# Designing a minibinder for a DUF7673 domain-containing protein

Target sequence: MSLIPDHGGELEGMRRRKSESTAKGGKAFLRLLSLAEAGDSGQHHTVARFIASTYKGQDFPYDLYNLRLVDVAIGDDMLTRLDALRWAQVDLHTLVTDGDQRIRAVLTRWDI

Starting binder sequence: MSRRRYRSPEAEAEFDREVRRRSPRGATDFLVEQLGQAEDEEEALDLISVFLEAQERRRREAQ

The predicted pose of the binder on its target:
Amino acid sequence: MSLIPDHGGELEGMRRRKSESTAKGGKAFLRLLSLAEAGDSGQHHTVARFIASTYKGQDFPYDLYNLRLVDVAIGDDMLTRLDALRWAQVDLHTLVTDGDQRIRAVLTRWDI
Amino acid sequence: MSRRRYRSPEAEAEFDREVRRRSPRGATDFLVEQLGQAEDEEEALDLISVFLEAQERRRREAQ
Repeated sequence: MSLIPDHGGELEGMRRRKSESTAKGGKAFLRLLSLAEAGDSGQHHTVARFIASTYKGQDFPYDLYNLRLVDVAIGDDMLTRLDALRWAQVDLHTLVTDGDQRIRAVLTRWDI
Repeated sequence: MSRRRYRSPEAEAEFDREVRRRSPRGATDFLVEQLGQAEDEEEALDLISVFLEAQERRRREAQ
């Protein structure tokens, strides 16, 4: 007789998935932020615009055409960041040291 | 509010297979097409989640 394990296993699985997605999303965001701070190409401009849209709280879906404008690895980081948004009410940029200040600097750098 | 599933387990398995059989760029293009047909944000996020799991599985198998 097993009344609890199915729900407990499902809840534990969701909790693990939430935690992993949040952690991966934070790391992905850090990589994207670093690219926008230092890069000088069209795809780095695209990354900066992605960061701006998530910072300004624009409605999803984000302009999905942009996934075709960047290297696959960068696009996967964008998707990883978006995946984490479903789990957190607090902006993931708060998980990065000085994230708010760094984001505002990126927006200024790219005139967004 | 309870989470709604937008696809059966069978449909998710098919999506996973389609993602993994393609090249990395092809898989991204496939996702973009599927996202363009999503009814709302929740369905889009579900597709992204399944896509990322498929990509992670592909990377592990390639190592």

All structures and binding effects described here come from computation, not from measurement.

## R3E

Binder R3, in a loop, sits near the like-charged target R86. Is R3E predicted to make the binder less effective?

Result: No, about equally effective, so the starting design remains the baseline. E3 makes no steady contact, and the repulsion it removes probably matters little.

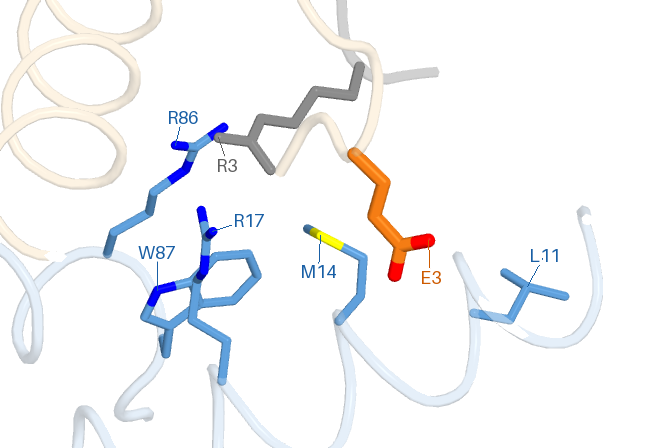
R3E near target R17, R86 and W87, with the old side chain gray, the new one orange and target residues blue. The close-ups each come from a single predicted structure, whose polar contacts are dashed; the text follows the consensus of the predictions, so the two can differ.

## D29F+D46L+I48N

Binder D29 (helix 2) and D46 (helix 3) form salt bridges with target R68 and R86, while I48 (helix 3) packs against target F60, L79 and L82. Would this variant's predicted binding differ from the baseline's?

Result: Yes, it is far weaker, with no reliable pose. Losing two charge pairs and putting a polar group in a hydrophobic patch could each contribute.

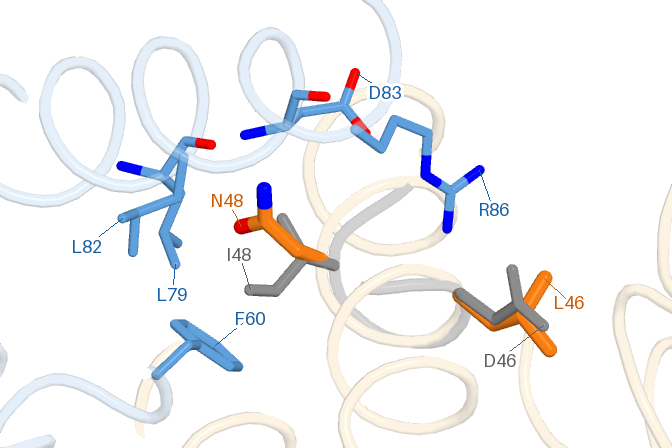
I48N and D46L overlaid on the baseline pose, by target F60, L79, L82 and R86.

## E42Q+S49D+E56A

On binder helix 3, E42 grazes target R86, S49 grazes D83 and R86, and E56 grazes K24. Do these swaps improve predicted binding?

Result: No, it worsens. Q42 still grazes R86 and A56 loses contact. D49 forms a salt bridge with target R17 but sits near the negative D83, a repulsion that may outweigh the gain.

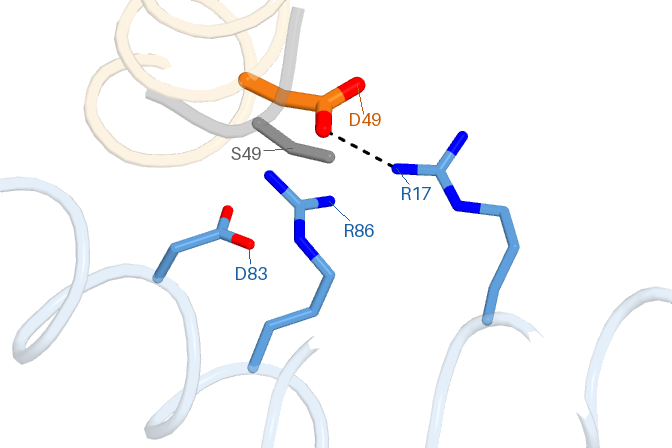
S49D with target R17, D83 and R86.

## D29W

Binder D29 pairs with target R68. Does D29W make the modelled association less stable?

Result: Yes, less stable. W29 rests against R68 but cannot complement its charge, and binder R25 and L45 lose hydrogen bonds to target L67 and R86. A small acid seems to suit this spot better than a bulky ring.

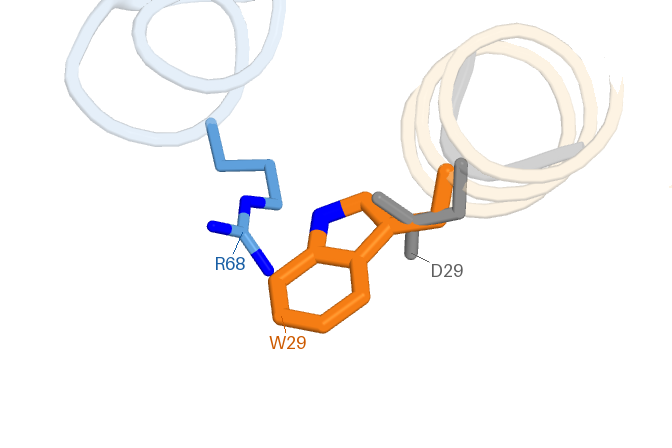
D29W beside target R68.

## R25S+T28F+I48A

On binder helix 2, R25 hydrogen-bonds to the backbone of target L67 and V70 and lies against V72, while T28 touches L67. Binder I48 meets target F60, L79 and L82. Is this variant predicted to be less effective?

Result: Yes, much less, and no dependable pose emerges. Serine probably cannot reach the backbone, alanine may leave a cavity and phenylalanine may crowd its neighbours, but the effects cannot be separated.

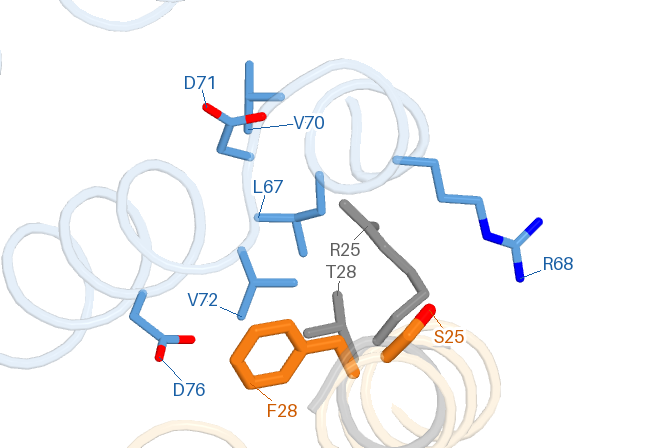
R25S and T28F overlaid on the baseline pose, near target L67, V70 and V72.

## P24V+V32G+R59N

On binder helix 2, P24 brushes target V72 and V32 packs against L67 and R68. On helix 3, R59 pairs with target D76. Would these swaps change predicted binding?

Result: Yes, it becomes far weaker, and the placement is uncertain. Glycine removes packing and tends to loosen helices, while asparagine cannot keep a salt bridge. Either might contribute.

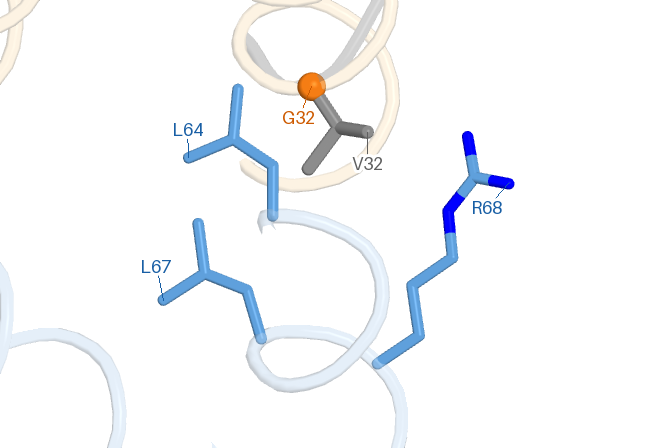
V32G overlaid on the baseline pose, facing target L64, L67 and R68.

## V32H

Binder V32 sits against target L67 and R68. Does histidine here improve predicted binding?

Result: No, it falls sharply. H32 touches target L64, Y65 and R68 but no longer L67. This largely hydrophobic spot appears to prefer a compact nonpolar side chain to a larger polar ring.

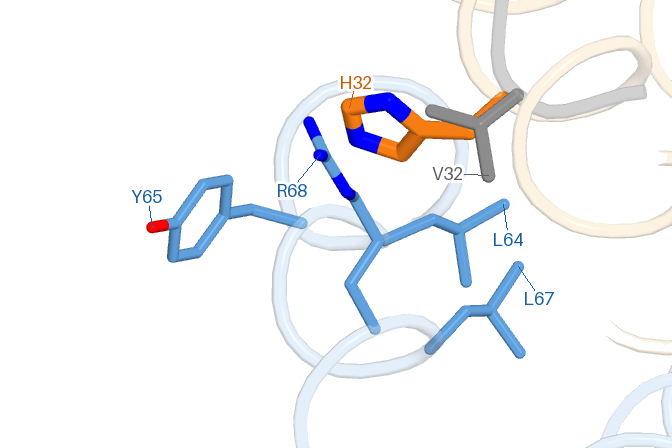
V32H among target L64, Y65, L67 and R68.

## L31I+L35Y+F51E

Binder L31 (helix 2) and F51 (helix 3) both contact target L79, and L35 (helix 2) contacts target L64. Does this variant destabilize the modelled association?

Result: Yes, severely, leaving no trustworthy pose. A charge against L79 is a plausible cause, though the other swaps may also disturb packing.

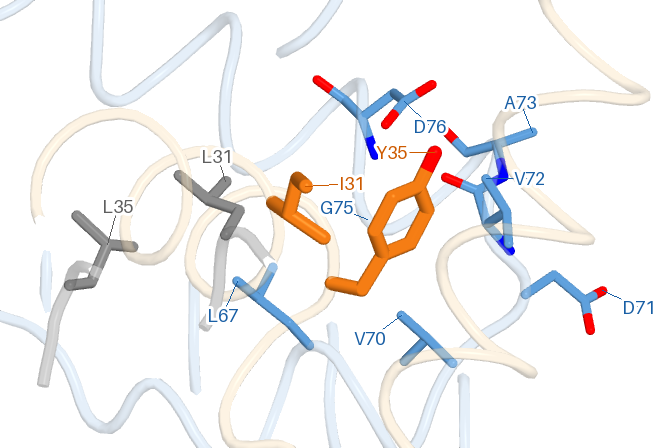
L31I and L35Y overlaid on the baseline pose, with target L67, V72 and D76.

## R3I

Binder R3 lies near target R86. Is a hydrophobic isoleucine here predicted to make the binder less effective?

Result: No, about equally effective. Like glutamate, isoleucine finds no lasting contact, which suggests this loop position contributes little.

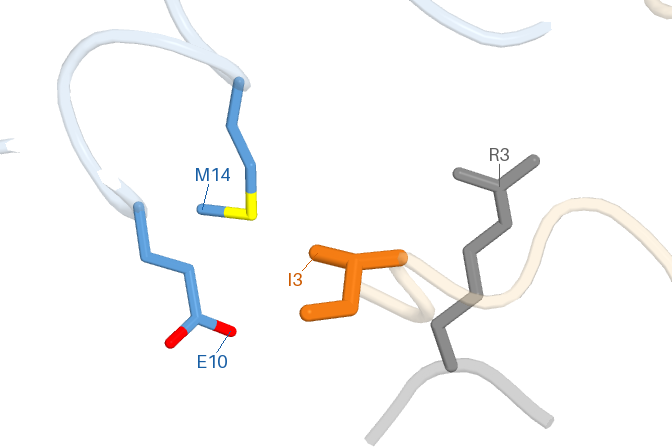
R3I with target E10 and M14, the old binder laid onto the new pose.

## R3F+L31F+D46H

Binder R3 is near target R86, D46 pairs with that arginine, and L31 touches target L79. Would this variant's predicted binding differ from the baseline's?

Result: Yes, it is weaker. F3 has no steady partner, F31 reaches target L67 as well as L79, and binder I48 adds contact with target D83. However, H46 only grazes R86, and binder L45 loses its backbone hydrogen bond to it. A looser hold on R86 may explain the decline.

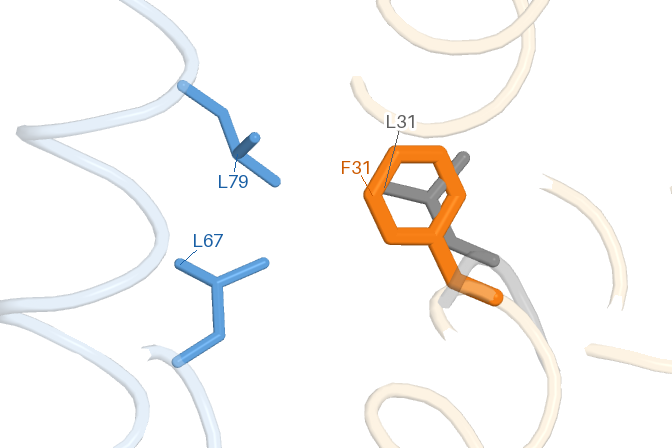
L31F with target L67 and L79.

## L31Y+E41G+E53R

Binder L31 touches target L79. On helix 3, E41 lies against target F60 and E53 has no steady partner. Do these swaps improve predicted binding?

Result: No, it is much worse. Y31 reaches target L67 and L79, but neither G41 nor R53 holds a contact. Binder I48 and S49 gain contacts with target D83, while R25 leaves target V72. Crowding at 31 or lost packing at 41 could be responsible.

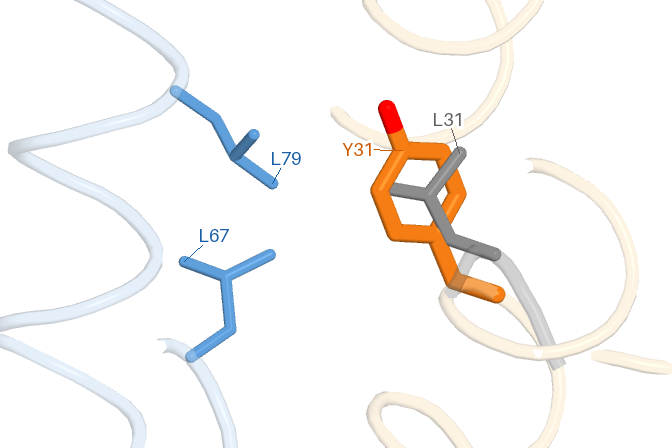
L31Y with target L67 and L79.

## T28Q+L35F+Q55R

Binder T28 touches target L67, L35 touches L64, and Q55 (helix 3) grazes D76. Does this variant make the modelled association less stable?

Result: No, more stable, and it becomes the baseline. Q28 lies against target V72 and hydrogen-bonds to its backbone and to D76. F35 spans target F60, P61 and L64, and R55 forms a salt bridge with D76. Binder S49 gains a hydrogen bond to target D83, R3 meets W87, and V32 trades R68 for L64. Longer polar reach and broader aromatic packing may both help, but no swap can be credited alone.

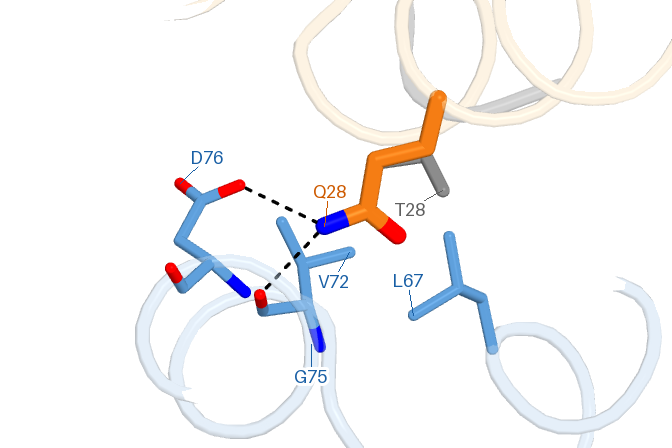
T28Q with target L67, V72 and D76.

## A11L

Binder A11, on helix 1, has no steady target contact. Is A11L predicted to make the binder less effective?

Result: No, more effective, so it joins the baseline. L11 makes no steady contact either, and binder R3 loses its contact with target W87. The contacts do not explain the gain, though leucine might steady the binder's own fold.

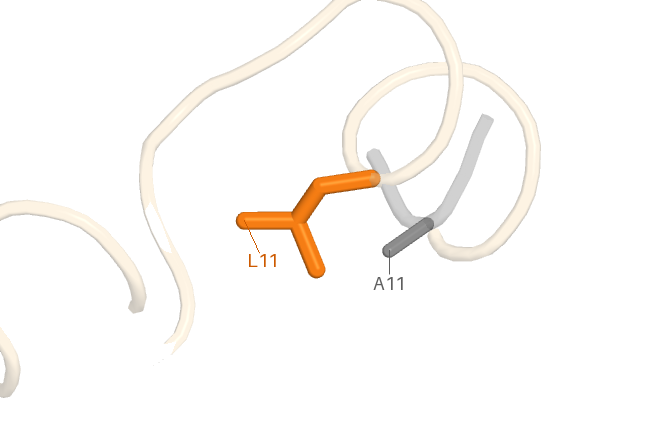
A11L, with no target residue near enough to draw.

## E41Q

Binder E41 rests against target F60. Would E41Q change predicted binding?

Result: No, hardly at all, and the swap is not kept. Q41 still meets F60, suggesting that packing here needs no charge. Binder V32 gains contact with target L67, while S49 loses its bond to D83.

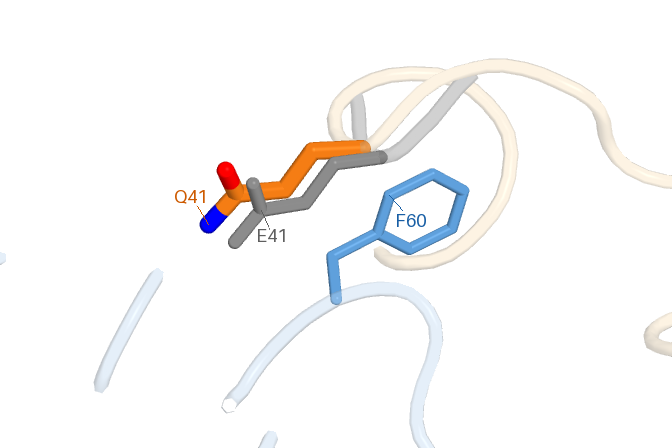
E41Q against target F60.

## D29R+F35Q+D46E

Binder D29 and D46 pair with target R68 and R86, and F35 covers target F60 and L64. Do these swaps improve predicted binding?

Result: No, it drops steeply, with no convincing pose. R29 would face a like charge and Q35 would give up aromatic packing. E46 keeps its charge, but its own effect is unknown.

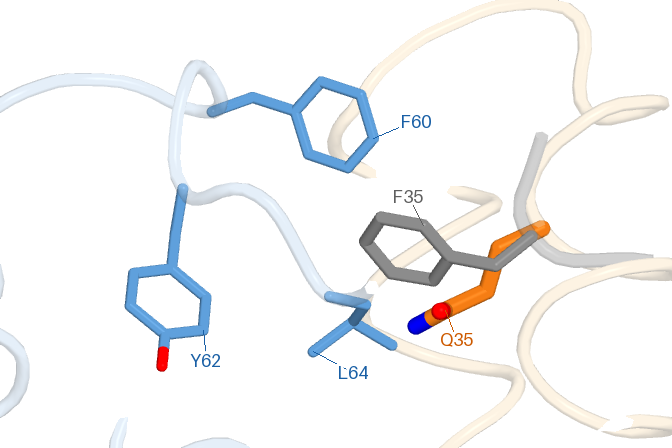
F35Q overlaid on the baseline pose, by target F60, Y62 and L64.

## R20A+E41Q+R55A

Binder R20 (helix 1) has no steady partner, E41 touches target F60, and R55 pairs with target D76. Does this variant destabilize the modelled association?

Result: No, stability is about the same, and the baseline stands. Neither alanine holds a contact. Q41 keeps F60 and hydrogen-bonds to the backbone of target D59, while binder V32 shifts from target L64 to L67. The R55 salt bridge seems dispensable, unless the other swaps compensate.

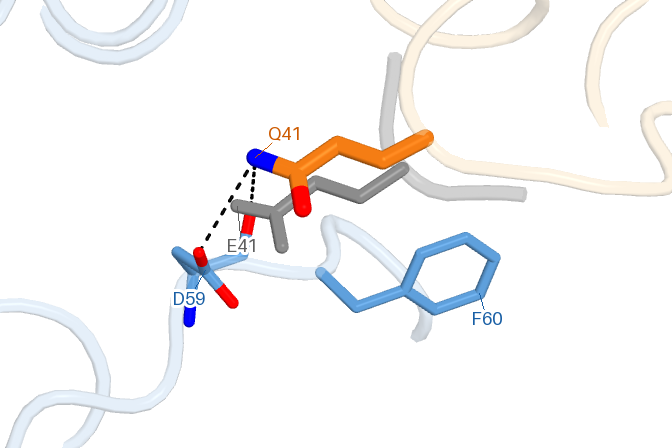
E41Q with target D59 and F60.

## What this target wants

The best design carries A11L+T28Q+L35F+Q55R. It is predicted to bind better than the start, through a confidently modelled interface.

Final binder sequence: MSRRRYRSPELEAEFDREVRRRSPRGAQDFLVEQFGQAEDEEEALDLISVFLEARERRRREAQ

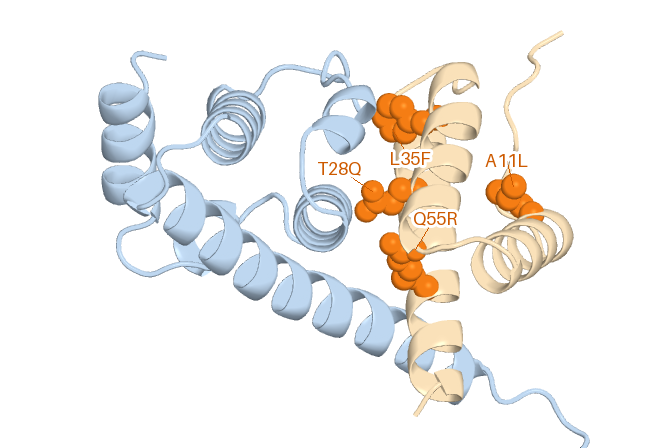
The final complex, target pale blue and binder pale orange, with side chains that differ from the start as orange spheres.

The predictions favor hydrophobic side chains from binder helices 2 and 3: L31, I48, F51 and L52 around target L79, compact V32 by L64 and Y65, and F35 over F60 and L64. Around this core, they favor aspartates at binder 29 and 46 facing target R68 and R86, and long hydrogen-bond donors, R25 and Q28, reaching the backbone of target L67, V70 and V72. Leucine is favored at binder 11 for unclear reasons, while position 3 is tolerant and 41 accepts glutamate or glutamine.

The clearest swaps to avoid are histidine at binder 32 and tryptophan at 29. With less certainty, since they come from combined swaps, the predictions also disfavor shrinking core residues or making them polar, aromatic rings at 31, losing the acid at 46, and placing like charges beside target R68 or D83.